# Interface edits in a minibinder against a Streptomyces Imm50 protein

A tryptophan in a loop just beyond a β-strand marked the modelled binding site on the target, an Imm50 family immunity protein from an unclassified Streptomyces. Binding effects were assessed by computer, so all structures and outcomes were predictions, not measurements.

Target sequence: MSESSWSSFLEDPQEIHRFYNQVPELNGCDLFYFLMDERGRGVTLGFETSRMPQHGQYVSEAREFNSFEFYLTFLDVQAFTVEGWSGPARKDVTLVGGAAGKIHVKIESPGSLVAFEADSVSLGKSRFGLVSRKG

Starting minibinder, 67 residues: HRSRRSYLELRAKPIDADGNILPLETRRIPRDEFSLELDPPPGIAIVRIEGEPPFVAPIETARLVDD

Predicted complex (target, then binder):
Amino acid sequence: MSESSWSSFLEDPQEIHRFYNQVPELNGCDLFYFLMDERGRGVTLGFETSRMPQHGQYVSEAREFNSFEFYLTFLDVQAFTVEGWSGPARKDVTLVGGAAGKIHVKIESPGSLVAFEADSVSLGKSRFGLVSRKG
Amino acid sequence: HRSRRSYLELRAKPIDADGNILPLETRRIPRDEFSLELDPPPGIAIVRIEGEPPFVAPIETARLVDD
Repeated sequence: MSESSWSSFLEDPQEIHRFYNQVPELNGCDLFYFLMDERGRGVTLGFETSRMPQHGQYVSEAREFNSFEFYLTFLDVQAFTVEGWSGPARKDVTLVGGAAGKIHVKIESPGSLVAFEADSVSLGKSRFGLVSRKG
Repeated sequence: HRSRRSYLELRAKPIDADGNILPLETRRIPRDEFSLELDPPPGIAIVRIEGEPPFVAPIETARLVDD
């Protein structure tokens, strides 16, 4: 059963709520970046969305730009597996709370499955941008 | 007394410098010696291993094994 908002898993949910009253669903974003680094201890995911920040302090940016990128960094990663990684498929990303406060993460599409557990997740850097949308 | 013998077990067909796909192999890379990038399309993994050239491959499986 999916959570209705992934922001509840953040160490500090205010990091994303400064941008949104209702955060974008991860499955509605493009997953464009995956790095397992820190010598296998952390995973960073990058997401891009056309759903611009709603909060009033970003009204100018939301009018000037058409893209918002944000990153989630998961720490103390365990039980990491990959069973296929194919493109060009949009990925479904699911976060589920588990025992002992672990976060269970699954990234999937036909031909792709990545799964792992993490102790925590934080929001990394964010960026406004202009992307070409074929019209 | 538990030791840190975690490693990445990777099953993949390497891509050589000329772009040829080589036979399937299994690698075990100590946890503290790698980073793993999974590219969006075209579905390629890049594994950077301390002291080695990057290992570039489409992945069949990868698994972090903890002891």

Initially, binder strand 3 paired with the backbone of target F34 and M36, and strand 5 with target F80, V82 and G84. The tryptophan, target W85, met the end of strand 3. Each trial edited the incumbent, the best binder so far.

## Trial 1: R4->Q/R31->L/E60->W

Binder R4 had no stable contact, R31 hydrogen-bonded to the backbone of target G40 and V77, and E60 paired with target G84. The modelled interface deteriorated sharply, leaving no reliable pose. Losing arginine's hydrogen bonds may have contributed, although no edit was isolated.

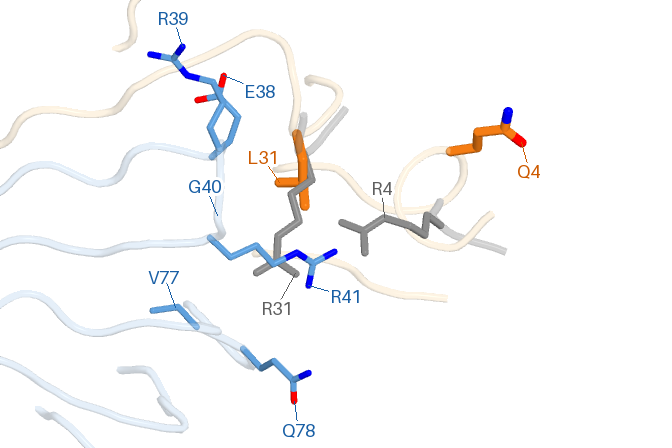
R31->L and R4->Q (old side chains gray, new orange), with target G40, R41 and V77 in blue. Each close-up shows one of several predicted models, with close polar atoms joined by dashes; the text goes by what most predictions agree on, which may be fewer bonds.

## Trial 2: L38->D/G43->F/A62->T

Binder L38 rested against target F34 and W85, G43 grazed the target's W85 loop, and A62 paired with target V82. These edits were expected to hurt severely. Docking became uncertain, plausibly because aspartate brought charge into an aromatic patch or phenylalanine crowded the loop.

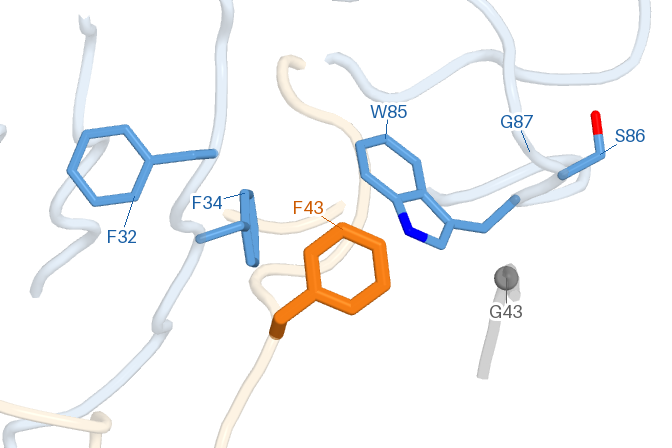
G43->F overlaid on the earlier pose, with target W85, S86 and G87.

## Trial 3: R31->T/P40->I

Binder R31 reached the backbone of target G40 and V77, while P40 lay against target F32. A large deterioration of the modelled interface followed, with no dependable placement. Threonine was probably too short to replace arginine, and removing proline may have loosened its loop.

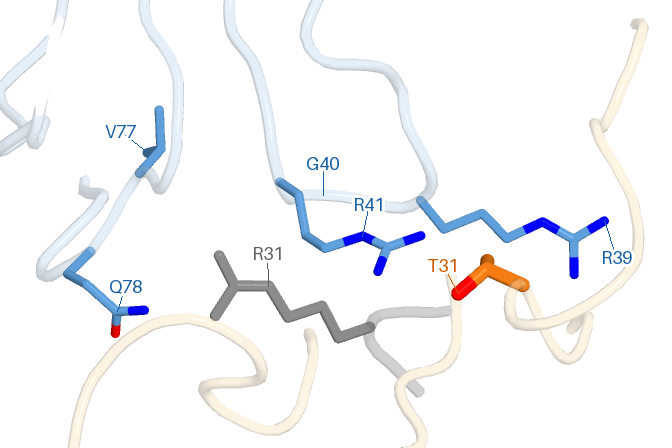
R31->T overlaid on the earlier pose, with target G40, R41 and V77.

## Trial 4: I44->V

Binder I44, in strand 4, only brushed target W85. Shortening it was expected to hurt greatly, and no convincing pose remained. So marginal a contact did not explain the result.

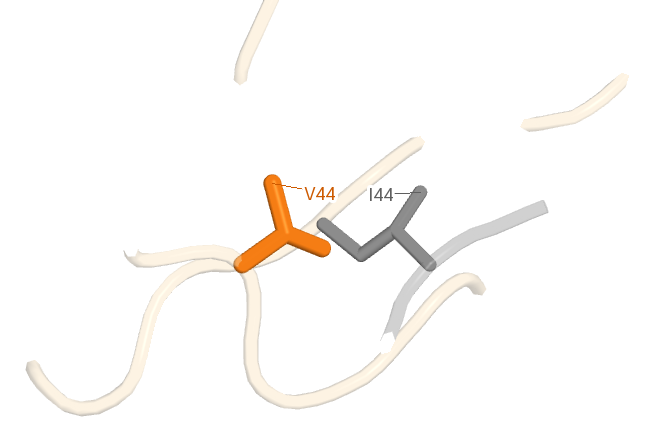
I44->V overlaid on the earlier pose, with no target residue near enough to draw.

## Trial 5: L36->F/T61->L

Binder L36 paired with target M36 and leaned on target F80, while T61 skimmed target V82 and E83. The modelled interface deteriorated badly, and placement became unreliable. Phenylalanine may have been too bulky here, though T61->L could also have been responsible.

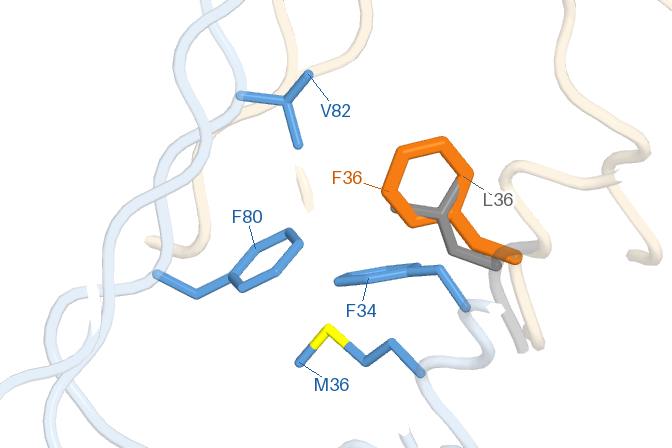
L36->F with target F34, M36, F80 and V82.

## Trial 6: P42->R

Binder P42 sat in a loop without lasting target contact. The modelled interface improved, and this variant became the incumbent. R42 only grazed target G87 and P88, but binder P40 gained packing against target L31 and W85, and binder I44 gained a backbone hydrogen bond to that tryptophan. Removing proline perhaps let the loop settle closer.

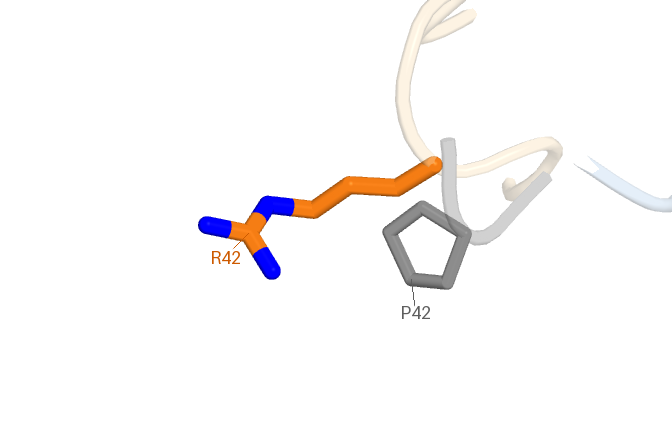
P42->R, with no target residue near enough to draw.

## Trial 7: L38->A/P40->L

Binder L38 contacted target F34 and W85, and P40 nestled among target L31, F32, W85 and K91. The pair was expected to hurt. A38 kept its backbone pairing but lost packing against target F34, and binder I44 lost its hydrogen bond. L40 spread across target L31 through F34, apparently without compensating.

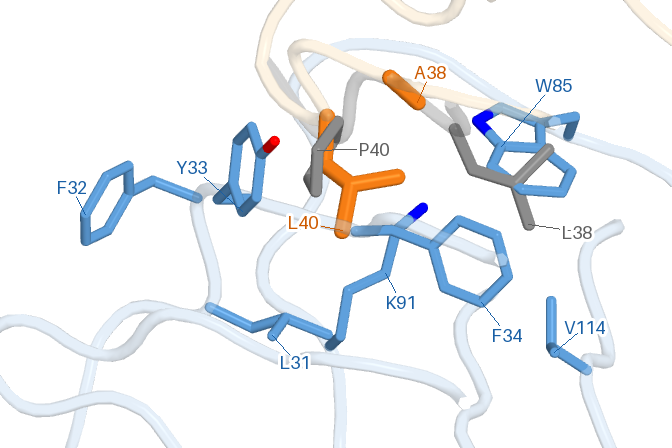
L38->A and P40->L with target L31, F32, F34 and W85.

## Trial 8: E33->D/L36->H

Binder E33 paired with the backbone of target E38, and L36 lay against target F34 and F80. The modelled interface deteriorated steeply, with no credible docking. Polar histidine probably suited those nonpolar neighbours poorly, although its effect was not separated from that of E33->D.

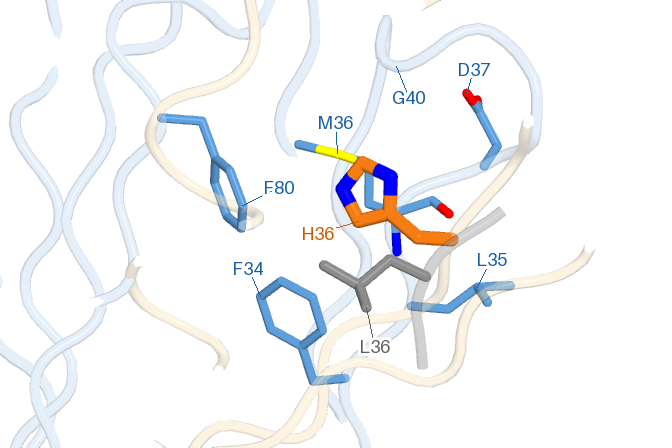
L36->H overlaid on the earlier pose, with target F34, M36 and F80.

## Trial 9: P41->A/I44->V

Binder P41 lightly touched target F32 and P88, and the I44 backbone hydrogen-bonded to target W85. Together the edits were expected to help, and both were carried forward. V44 kept that bond, binder L38 reached target V114, and binder P40 paired with target A89. Since I44->V alone had fared badly in trial 4, removing the nearby prolines may have made valine tolerable.

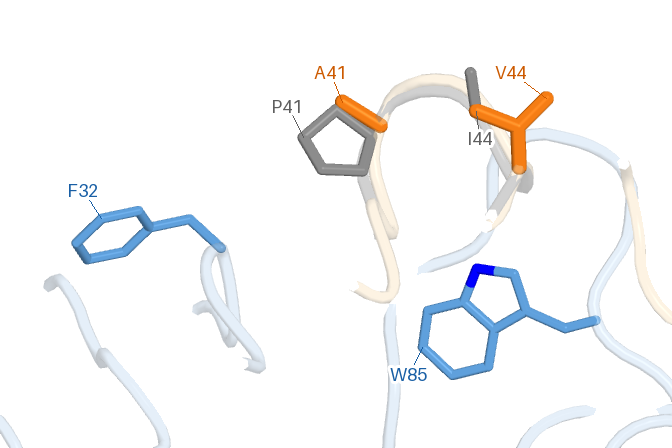
P41->A and I44->V with target F32 and W85.

## Trial 10: L38->M/A45->R

Binder L38 sat among target F34, W85 and V114, while A45 scarcely met target W85. The modelled interface deteriorated greatly. M38 exchanged target V114 for V82, and R45 hydrogen-bonded to the target W85 backbone. Binder P40 and V44 lost their backbone bonds to the target, suggesting a displaced loop.

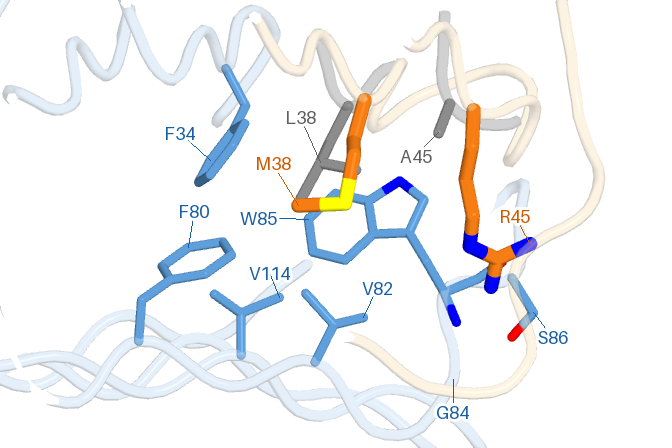
L38->M and A45->R with target F34, V82, W85 and V114.

## Trial 11: L36->A

Binder L36 touched target F34 and F80 and paired with target M36. The modelled interface was essentially unchanged in quality, and the incumbent stayed. A36 kept only the backbone bond, suggesting that leucine's packing was dispensable here.

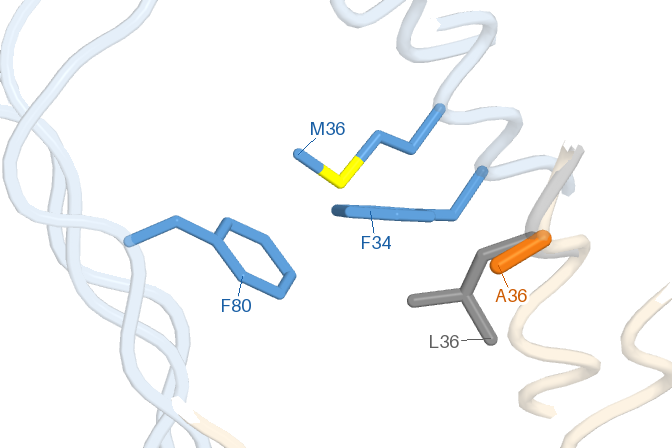
L36->A with target F34, M36 and F80.

## Trial 12: L38->Y

Binder L38 occupied the patch formed by target F34, W85 and V114. Tyrosine was expected to hurt. The binder adopted a different pose, with Y38 against target M36, E38 and F80. The larger, hydroxyl-bearing ring probably did not fit the original site.

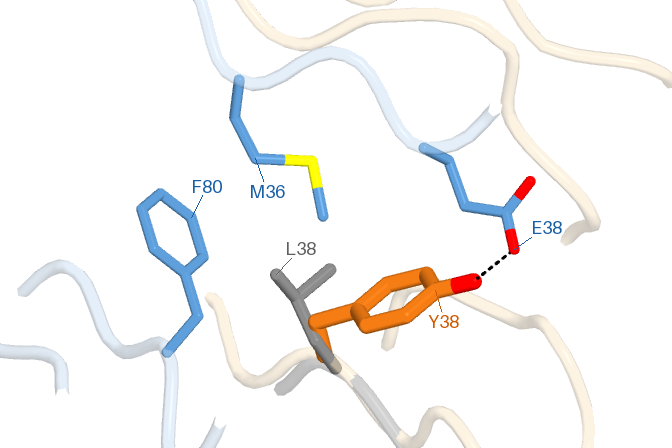
L38->Y with target M36, E38 and F80, the old binder overlaid on the new pose.

## Trial 13: E37->R/A41->D/P58->I

Binder E37 brushed target F34 and L35, A41 grazed target P88, and P58 rested on target S86. The modelled interface improved, and all three edits entered the incumbent. R37 lay against target Y33, I58 still met target S86, and D41 approached the like-charged target D30. Arginine against an aromatic ring may have outweighed that repulsion, but no edit was tested alone.

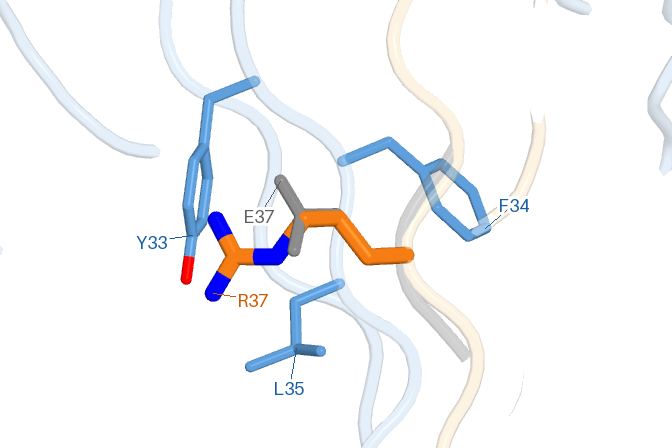
E37->R with target Y33, F34 and L35.

## Trial 14: L38->V/V44->F

Binder L38 pressed against target F34 and W85, and the V44 backbone bonded to target W85. The combination was expected to hurt substantially. V38 kept leucine's partners, but F44 made no lasting contact and binder D39 lost its bond to target W85. Altered side-chain shapes may have unseated this segment.

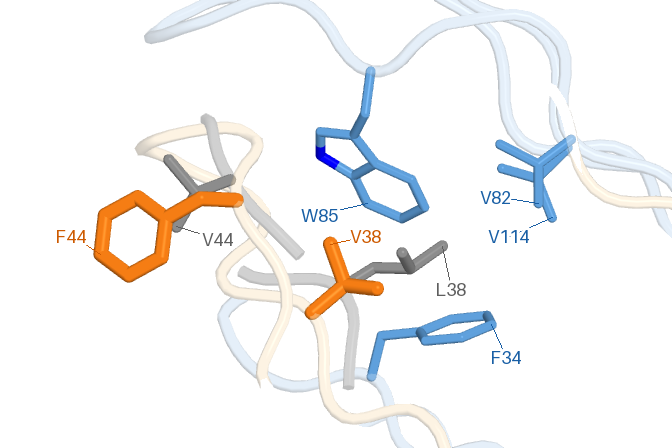
L38->V and V44->F with target F34, V82, W85 and V114.

## Trial 15: R37->D/I59->L/A62->F

Binder R37 lay on target Y33, I59 and A62 touched target V82, and I59 also paired with target W85. The modelled interface deteriorated severely. D37 lost the tyrosine contact and L59 the backbone bond. F62 reached target F80 while binder L8 left it, possibly reflecting crowding.

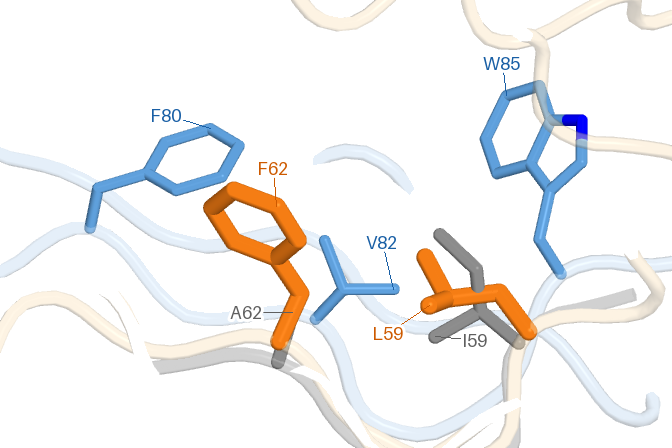
A62->F and I59->L with target F80, V82 and W85.

## Trial 16: S35->D/L38->I/L64->W

Binder S35 contacted target D37 and E38, L38 met target F34 and W85, and L64 met target F80. These edits were expected to hurt greatly. I38 kept the same partners and W64 added target M36 and G40, but D35 sat beside acidic target D37. Charge repulsion or altered packing could have been responsible.

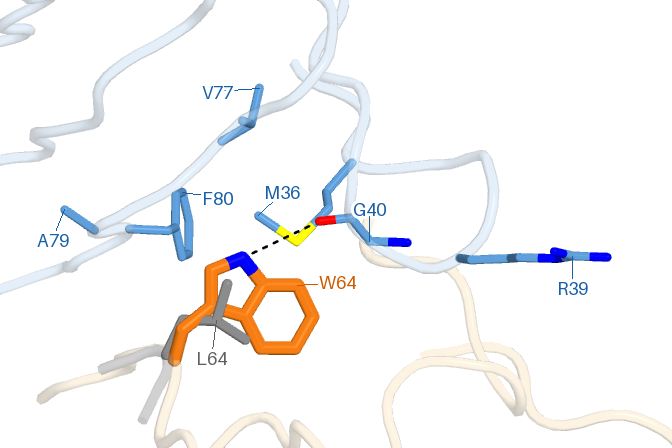
L64->W with target M36, G40 and F80.

## Trial 17: L36->K

Binder L36 paired with target M36 and rested against target F80. With this edit alone, the modelled interface deteriorated drastically and no trustworthy pose emerged. Because alanine had been tolerated, a long, charged side chain in nonpolar surroundings was a likelier cause than lost packing.

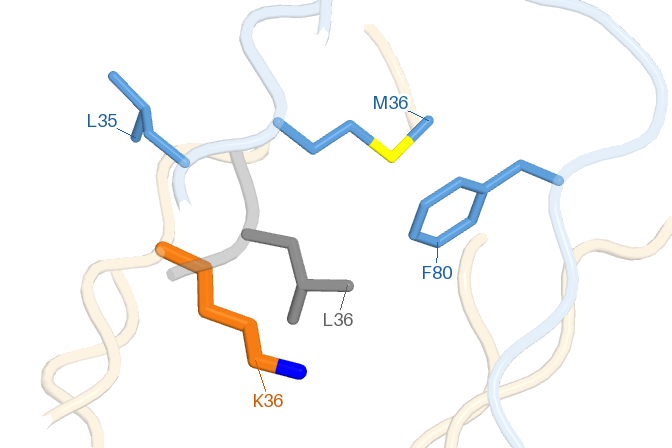
L36->K with target L35, M36 and F80.

## Trial 18: L38->Q/R63->Q

Binder L38 lay against target F34 and W85, and R63 against target T81. The glutamines were expected to hurt severely, and the binder could not be placed reliably. A polar amide in the aromatic patch was a plausible, though not isolated, cause.

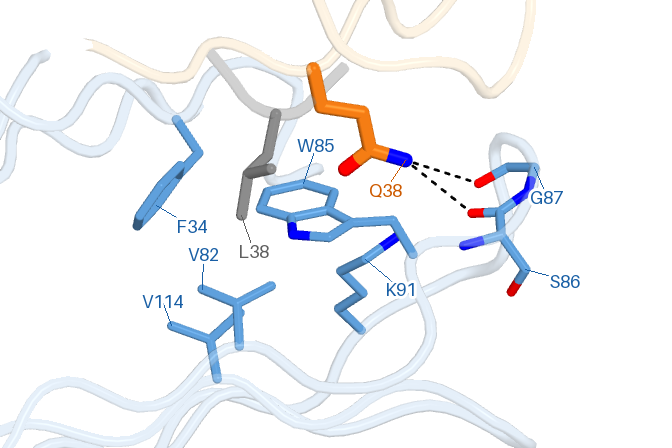
L38->Q with target F34, V82, W85 and V114.

## The final design and what the predictions favored

The best design came from trial 13 and differed from the start by E37->R/P41->D/P42->R/I44->V/P58->I. Its modelled interface was greatly improved and confidently predicted.

Final sequence: HRSRRSYLELRAKPIDADGNILPLETRRIPRDEFSLRLDPDRGVAIVRIEGEPPFVAIIETARLVDD

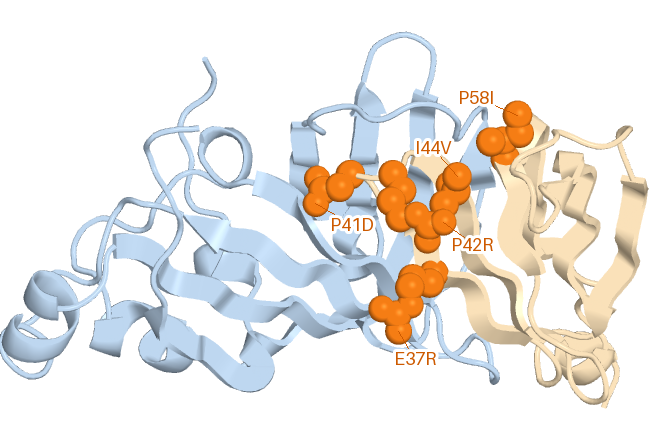
The final complex, with the target pale blue, the binder pale orange and side chains changed from the start as orange spheres.

The predictions favored backbone pairing along two target segments, F34 to E38 and F80 to A89, supported by nonpolar side chains. Leucine suited binder position 38, against target F34 and W85. Every variant replacing it fared worse, although only tyrosine was tested alone. Binder position 36 accepted leucine or alanine, whereas variants with aromatic or charged residues there lost their pose.

The favored binder also kept R31 for hydrogen bonds to the target backbone, P40 against target F32 and W85, I59 and a small A62 against target V82, and L64 against target F80. These preferences were less certain, having been tested only in combined edits.

Predicted gains came with replacing binder P42 and, in combinations, with replacing P41 and P58 and placing arginine beside target Y33. The predictions argued against charge or extra bulk at binder positions 36 and 38, and against gaining side-chain contacts at the expense of backbone hydrogen bonds around target W85.